# Designing a nanobody against InvB

Target, the type III secretion apparatus protein InvB: MHYNIAERLRKTLSNMGYPVESSQFDAHSTIEISFTNIPSLYFSVIDDRLWLWSALDWMDSSTFTSWGAELWEELQAALCWVVTGQPVLGQGSEGYELKALVDDHCFDEESRLEELLEGFYVLCVRLSDRFSQSR

Starting nanobody, numbered sequentially along the chain: QVQLVESGGGLVQAGGSLRLSCAASGFTSSFKPMHWYRQAPGKEREWVAAILSSGRYTHYADSVKGRFTISRDNAKNTVYLQMNSLKPEDTAVYYCNVEIFKVNGPPEDYWGQGTQVTVSS

Modelled complex:
């Protein structure tokens, strides 16, 4: 866990049927997980901690002004294998980011990474469906 | 390779029910978000519902929430859309879609040919 989180992530993704290109992965890399229906998800290793995050390109300050309470309600959903049990929505270098610090025990079983990815994916779908383009 | 075949469409009276099926084959990955979309005549294709591999996570468009239920049977590699309380505005071709994400590469998805649902008043 602490001594090679990048290798553990790579192994787990490979076991899920998603081989990781070795030339694009080390302990200081960011891995992009790309989808057709939501913004990409990223895993980043920062200070030996693993973050899962997405840049919500569709989000701006008007989203919060128009839908702040509803947005807050969506963000209250529990998210498995996240240290705080919930993601954080904040401003980062990519604009607005949905991000979560991955719990060390996420890699104790293959199914836990799948559970984390499913929860995060669904939240991204919900946010986009409800709030992108003022829908 | 990856193939999706929809079935279960047809003609039904308003207020009635239909159950669509999407049989999937050719997958090698365990994480396969699956979706239903629909396209009414003269309109753009719109998203209807999503279900993830475990079947525990589902999400619905507001226009169908409470009336439609997505489910999956992983032993049969089949996703279902139970459509209740159908309205004429639900008339559309319904498409099944699966995503196969990529690590550090462009995403892939696959579509079925669609199944027609017609709701008469």
């Amino acid at each position: 866990m602490h001594y090679n989180i990048a290798e553990r992530l790579r192994k787990t993704l490979s076991n899920m049927g998603y081989p990781v290109e070795s030339s694009q992965f080390d302990a200081h890399s960011t891995i992009e997980i790309s989808f057709t229906n939501i913004p990409s998800l990223y895993f980043s290793v920062i200070d030996d901690r693993l973050w899962l995050w997405s840049a919500l390109d569709w989000m701006d300050s008007s989203t919060f002004t128009s839908w702040g309470a509803e947005l807050w309600e969506e963000l209250q959903a529990a998210l498995c294998w996240v240290v705080t049990g919930q993601p954080v929505l904040g401003q980062g270098s990519e604009g607005y980011e949905l991000k979560a610090l991955v719990d060390d025990h996420c890699f104790d079983e293959e199914s836990r990474l799948e559970e984390l990815l499913e929860g995060f994916y669904v939240l991204c779908v919900r946010l986009s469906d409800r709030f992108s383009q003022s829908r | 390779q990856v193939q999706l075949v929809e079935s279960g469409g047809g003609l039904v009276q308003a207020g009635g029910s239909l159950r669509l099926s999407c049989a999937a084959s050719g997958f090698t990955s365990s994480f396969k978000p699956m979706h239903w979309y629909r396209q009414a005549p003269g309109k753009e294709r719109e998203w209807v519902a999503a279900i993830l591999s475990s079947g525990r996570y589902t999400h619905y468009a507001d226009s169908v929430k409470g009336r439609f239920t997505i489910s999956r049977d992983n032993a049969k590699n089949t996703v279902y859309l139970q459509m209740n309380s159908l309205k004429p505005e639900d008339t559309a071709v319904y498409y099944c879609n699966v995503e196969i994400f990529k690590v550090n590469g462009p995403p892939e998805d696959y579509w079925g040919q669609g199944t027609q649902v017609t709701v008469s008043s």

All structures and binding effects described here are computed predictions, and none has been measured.

## CDR3 beside the target's strand

Problem: If the binder carried F101M in CDR3, would its predicted binding get stronger?

Solution: Yes, it is predicted to get stronger. Methionine keeps the phenylalanine's contacts with target Y18, I33 and F35 and also reaches target L117, while binder V103 gains contact with target Y18. A flexible nonpolar chain may settle into this hydrophobic patch more easily than a rigid ring. This design becomes the running best.

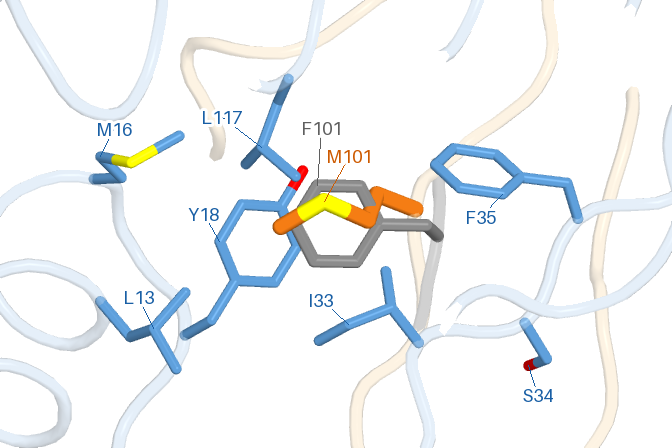
F101M near target Y18, I33, F35 and L117, with the old side chain gray, the new one orange and target residues blue. Only one of the repeated predictions is pictured each time, with dashes for its possible hydrogen bonds; the discussion ignores those that don't recur across predictions.

Problem: What would you expect if V103L, also in CDR3, were applied to the running best?

Solution: Expect roughly unchanged binding. Leucine still touches target Y18 and I31 but swaps target V20 for I33, and binder E99 loses a hydrogen bond to target N37. Trading one hydrophobic neighbor for another seems to gain little, so V103 stays.

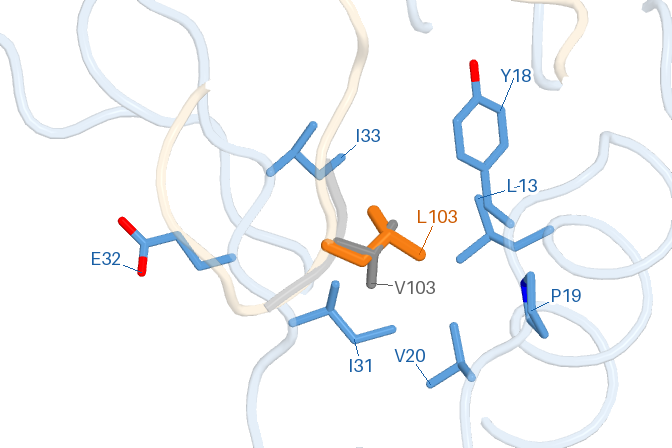
V103L beside target Y18, V20, I31 and I33.

## CDR1 and CDR2 along the target's helix

Problem: Up, down, or flat: predicted binding after S54N in CDR2?

Solution: Down. Serine hydrogen-bonds to target E118 through both backbone and side chain, whereas asparagine keeps only the side-chain bond. Binder S53 gains bonds to target E114 and E118, but binder S30 loses its bond to the backbone of target M16, and binder H35 loses contacts with target N37 and Y121. The longer side chain may shift how the binder sits. S54 stays.

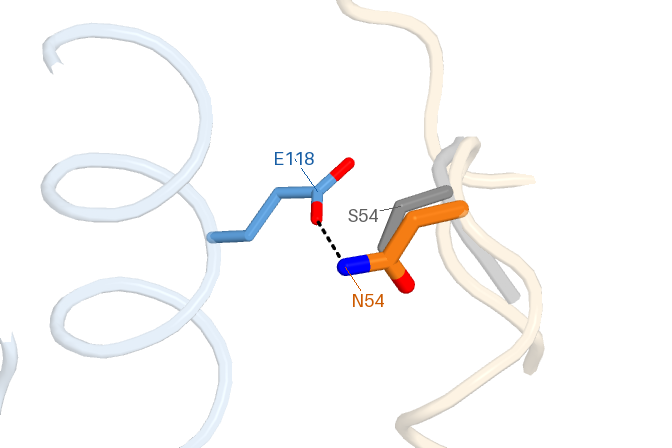
S54N next to target E118.

Problem: Tell me if F31L in CDR1 compromises binding in the model.

Solution: Yes, modelled binding is compromised. Phenylalanine nestles among target M16, Y18, F35, L117, E118 and Y121. Leucine preserves the backbone hydrogen bond to target Y18 but no longer lies against target M16, Y18 or Y121. This pocket probably needs the breadth of an aromatic ring, and F31 is retained.

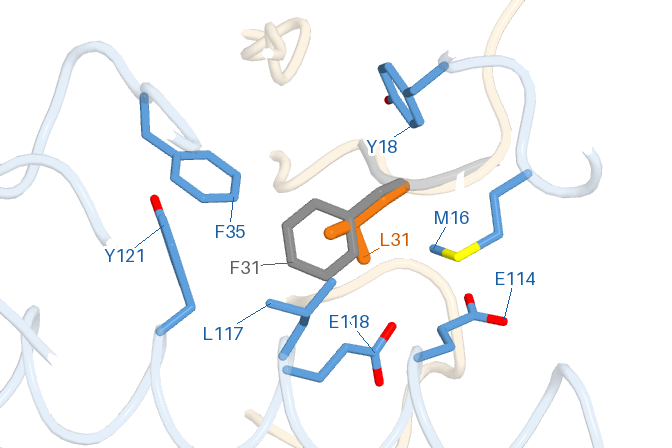
F31L among target M16, Y18, F35, L117, E118 and Y121.

Problem: Does L52T in CDR2 make the nanobody a weaker predicted binder?

Solution: No, a stronger one, by prediction. Leucine rests against target E118, Y121 and V122. Threonine touches only target E118, but its hydroxyl forms a hydrogen bond there. Binder R56 also gains a salt bridge to target E118 and contact with target E115. Satisfying the glutamate apparently outweighs the lost hydrophobic contact. The running best now carries F101M+L52T.

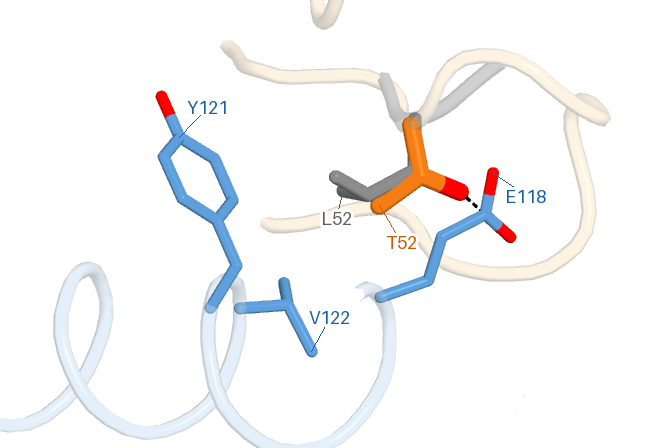
L52T facing target E118, Y121 and V122.

Problem: If the binder carried Y57S in CDR2, would its computed binding get stronger?

Solution: No, computed binding weakens greatly. Tyrosine covers target E118, G119 and V122, while serine makes no lasting contact. Binder H59 also lets go of target D129, and binder E99 loses its bond to the backbone of target N37. Glycine leaves a flat spot on the helix that a ring can lie across and serine is probably too short to reach. Y57 stays.

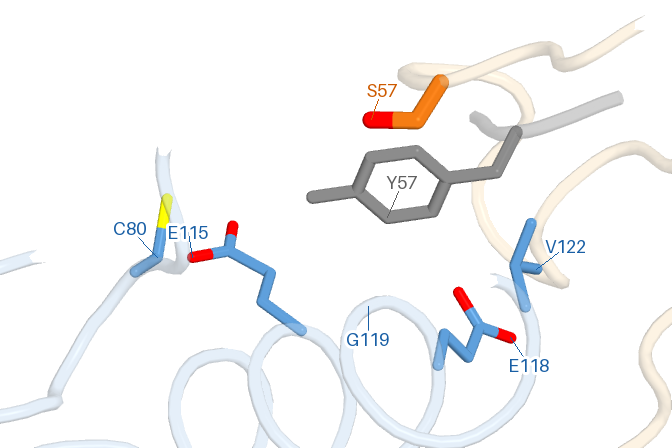
Y57S over target E118, G119 and V122.

## The hydrophobic patch, the helix and the target's loop

Problem: What would you expect if M101F restored the original CDR3 residue in the running best?

Solution: Expect little change in binding. With T52 present, both side chains touch target Y18, I33 and F35, and neither reaches target L117. Binder S29 gains contact with target G17, while binder E99, K102 and V103 lose interactions with target N37, S34 and Y18, respectively. Methionine's earlier advantage may depend on the rest of the interface. M101 is kept.

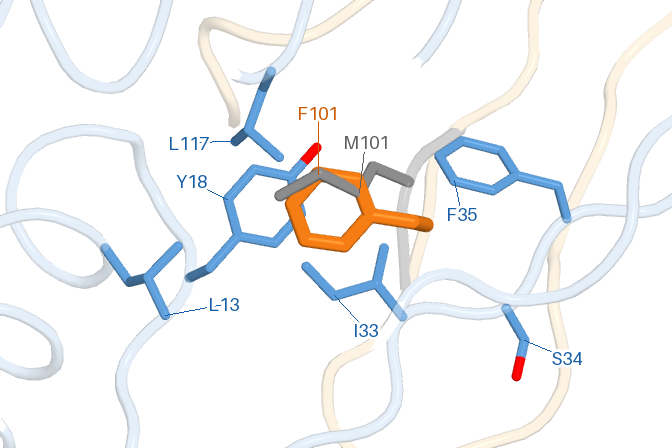
M101F near target Y18, I33, F35 and L117.

Problem: Up, down, or flat: predicted binding after H59F in CDR2?

Solution: Down. Histidine lies against target R126 and D129 and hydrogen-bonds to the aspartate. Phenylalanine touches target V122 and R126 but cannot make that bond, and binder R56 loses some contact with target E115. This charged stretch of helix seems to prefer a polar ring, so H59 stays.

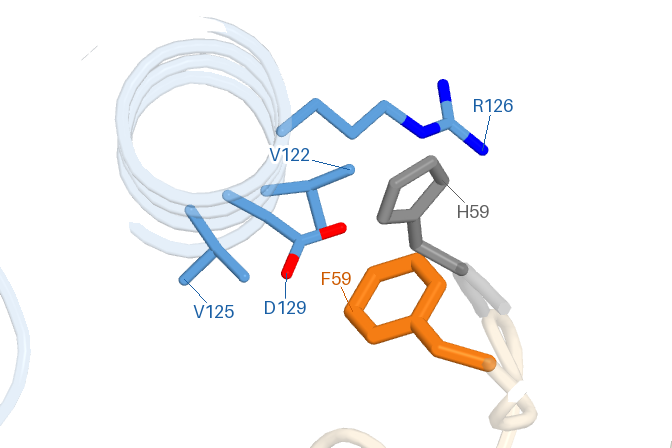
H59F alongside target V122, R126 and D129.

Problem: Tell me if Y57H in CDR2 compromises modelled binding.

Solution: No, modelled binding is intact. Histidine covers target E118, G119 and V122 just as tyrosine does, and binder S29 picks up target G17. Together with Y57S, this suggests that a flat ring matters here more than the tyrosine hydroxyl. The running best keeps Y57.

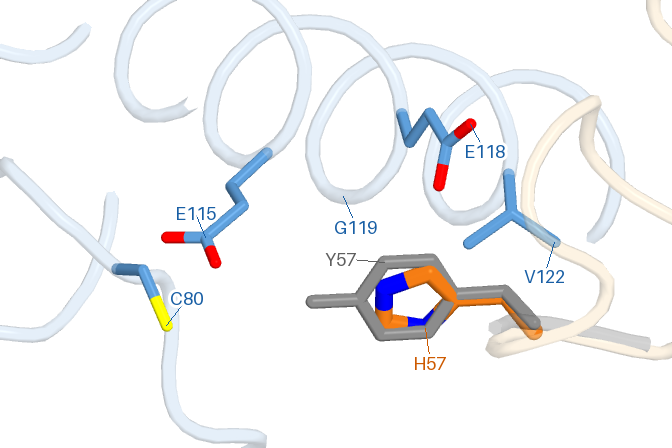
Y57H over target E118, G119 and V122.

Problem: Does E99Y in CDR3 make this a weaker binder in the prediction?

Solution: No, predicted binding is about the same. Glutamate hydrogen-bonds to the backbones and side chains of target T36 and N37. Tyrosine touches both without those bonds and loses target F35. Binder H59 and D109 also lose interactions with target D129 and T36, while binder S29, P33 and H35 gain target G17, F35 and V125, respectively. The new contacts may compensate, though they do not clearly explain why so much hydrogen bonding can go. E99 remains.

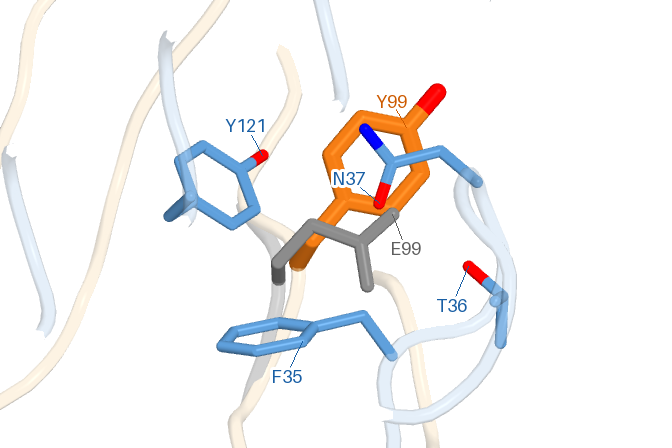
E99Y beside target F35, T36, N37 and Y121.

## The CDR1 pocket and the rim of the interface

Problem: If the binder carried F31Y in CDR1, would its predicted binding get stronger?

Solution: No, it is predicted to stay about the same. Tyrosine holds on to target Y18, F35 and E118 and adds E114. It gives up target M16, L117 and Y121, along with the backbone bond to target Y18. Small gains and losses follow elsewhere, including a new bond from binder E99 to target Y121. Unlike leucine, both rings lie against target Y18, which may be why either serves. F31 stays.

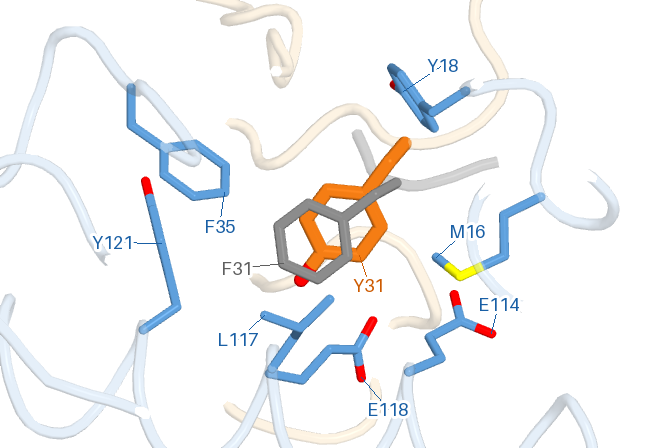
F31Y among target Y18, F35, E114, L117, E118 and Y121.

Problem: What would you expect if P106N were applied to CDR3?

Solution: Expect roughly unchanged binding. Proline only grazes target S34, and asparagine finds no regular partner. Binder H35 gains contact with target N37, and binder E99 touches and hydrogen-bonds to target Y121, without evident benefit. The loop appears to tolerate losing proline's rigidity, but the mutation is not adopted.

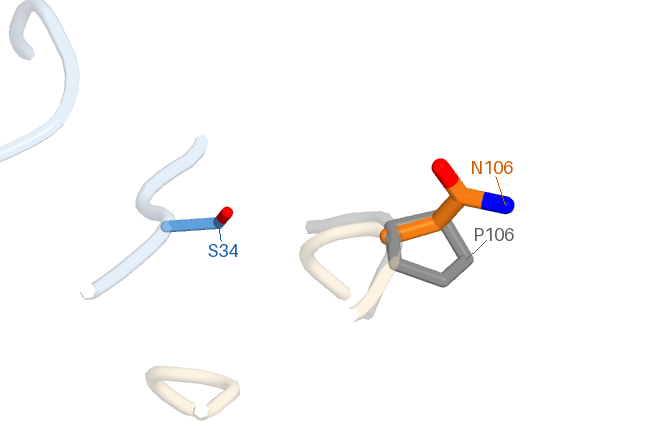
P106N near target S34.

Problem: Up, down, or flat: computed binding after R56K in CDR2?

Solution: Flat. Arginine leans on target E115 and forms a salt bridge with target E118, whereas lysine merely brushes target C80 and E115. That bridge seems dispensable, perhaps because a positive charge remains near the acidic surface. R56 is retained.

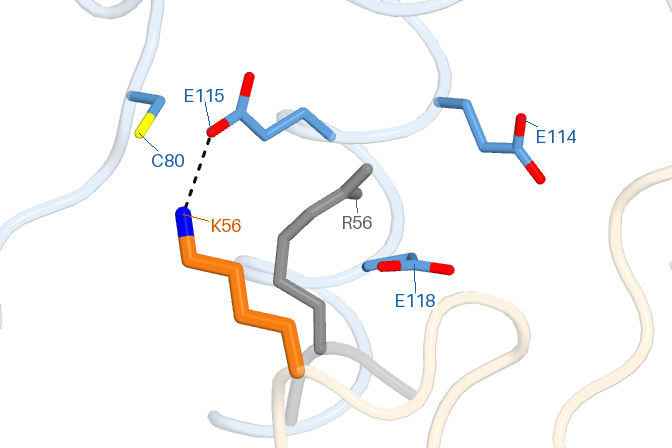
R56K near target C80, E115 and E118.

Problem: Tell me if P106R in CDR3 compromises predicted binding.

Solution: No, predicted binding holds. Arginine loses proline's faint contact with target S34 and engages nothing consistently. Binder H35 and E99 make the same gains as with P106N. Even a long, charged side chain makes little difference, so this position probably faces solvent. P106 stays.

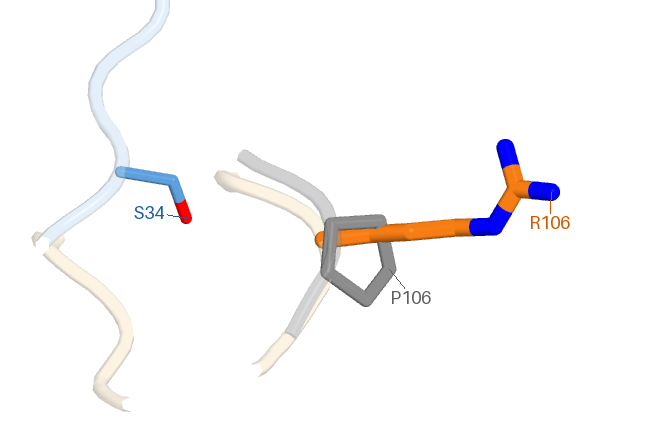
P106R near target S34.

## The target's loop and the surrounding binder positions

Problem: Does E99D in CDR3 make the nanobody a weaker binder in the model?

Solution: No, the model makes it a stronger one. Aspartate keeps the hydrogen bonds to the backbone of target T36 and N37 and to the N37 side chain. It drops the bond to the side chain of target T36, but now touches and hydrogen-bonds to target Y121. Binder F31, P33 and H35 gain contact with target E114, F35 and N37, respectively, while binder P107 and D109 lose interactions with target T36.

The shorter acid may bridge the target's loop and helix more snugly. The bond to target Y121 is unlikely to be the whole reason, since E99 also forms it in designs that do not improve. The running best becomes F101M+L52T+E99D.

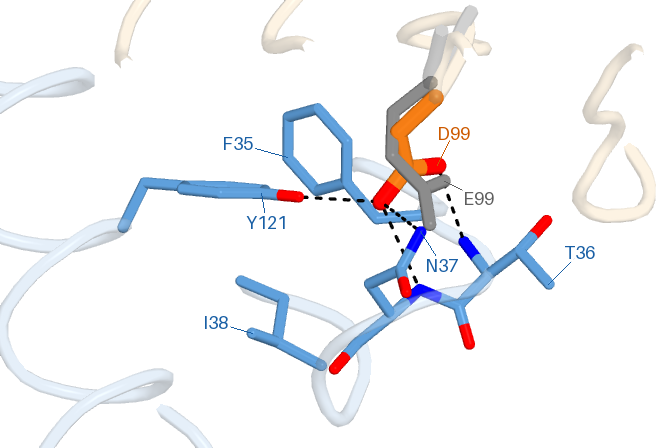
E99D beside target F35, T36, N37 and Y121.

Problem: If the binder carried T58I in CDR2, would its predicted binding get stronger?

Solution: No, the prediction hardly moves. Both residues only skim target V122, so the added hydrophobic surface probably has little to bury against. Binder F31 loses its backbone bond to target Y18 at no apparent cost. T58 stays.

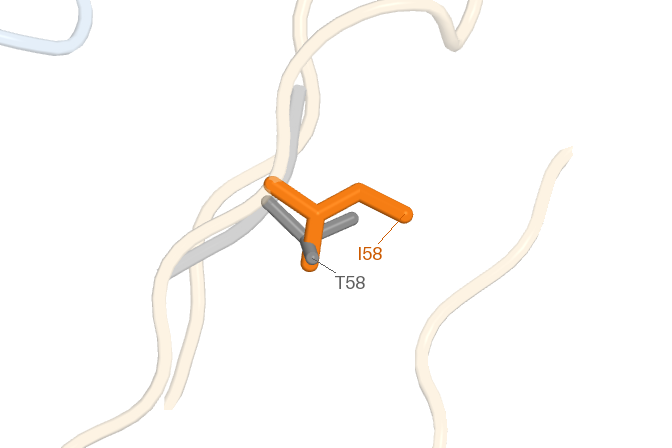
T58I, with no target residue close enough to be drawn.

Problem: What would you expect if S30T were applied to CDR1?

Solution: Expect much the same binding. Both residues offer a hydroxyl to the backbone of target M16, and threonine's extra methyl group adds no contact. S30 is kept.

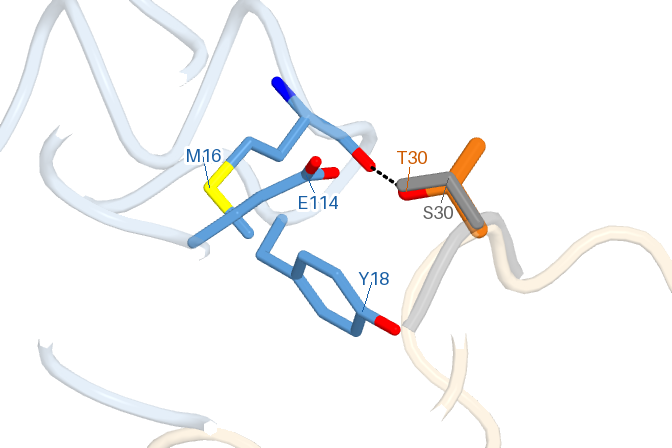
S30T near target M16, Y18 and E114.

Problem: Up, down, or flat: predicted binding after P107M in CDR3?

Solution: Flat. Proline rests on target S34 and F35, and methionine on target F35 and T36. Binder D99 and D109 gain hydrogen bonds to target T36 and binder V103 touches target I31, but binder R56 loses its salt bridge to target E118. These changes may roughly cancel, and P107 stays.

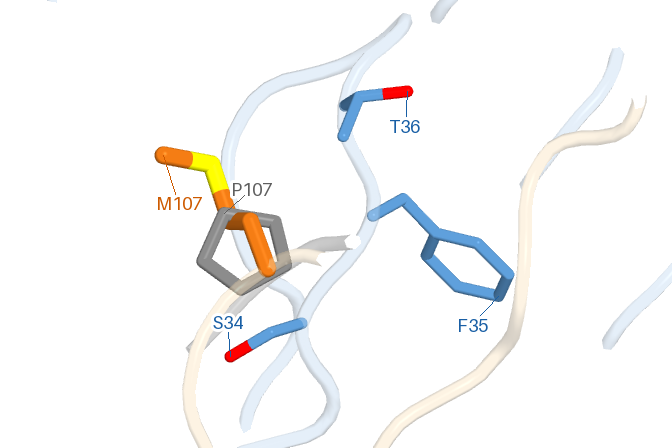
P107M along target S34, F35 and T36.

## What InvB wants from a binder

The best design overall carries L52T+E99D+F101M. Its predicted binding is far better than that of the starting nanobody, and its interface is modelled with confidence.

Final sequence: QVQLVESGGGLVQAGGSLRLSCAASGFTSSFKPMHWYRQAPGKEREWVAAITSSGRYTHYADSVKGRFTISRDNAKNTVYLQMNSLKPEDTAVYYCNVDIMKVNGPPEDYWGQGTQVTVSS

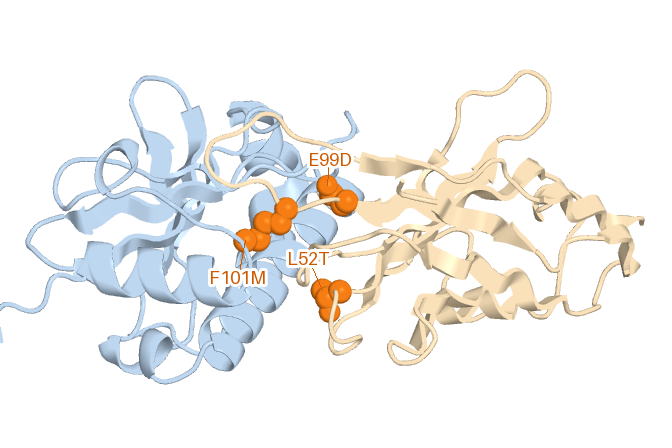
The final complex, with the target pale blue, the binder pale orange and side chains that differ from the start shown as orange spheres.

On the hydrophobic patch around target Y18, I33, F35 and L117, the predictions favor an aromatic residue at binder position 31 and a large nonpolar one at 101. Methionine has the edge at 101, though only in one of the two backgrounds tried. Valine and leucine both serve at 103, within a stretch of CDR3 whose backbone hydrogen-bonds to target E32 and S34.

Along the helix, they favor small hydroxyl residues facing target E118: threonine at binder position 52 and serine at 54. Position 57 needs a ring, tyrosine or histidine, over target G119 and V122, and position 59 suits a hydrogen-bonding histidine beside target D129. Between the helix and the target's T36 and N37 loop, aspartate at binder position 99 does better than glutamate or tyrosine.

Binder positions 30, 56, 58, 106 and 107 tolerate the mutations tried but offer no predicted gain. The predictions argue against replacing the ring at 31 with leucine, lengthening 54 to asparagine, removing the polar group at 59 and, above all, shrinking 57 to serine.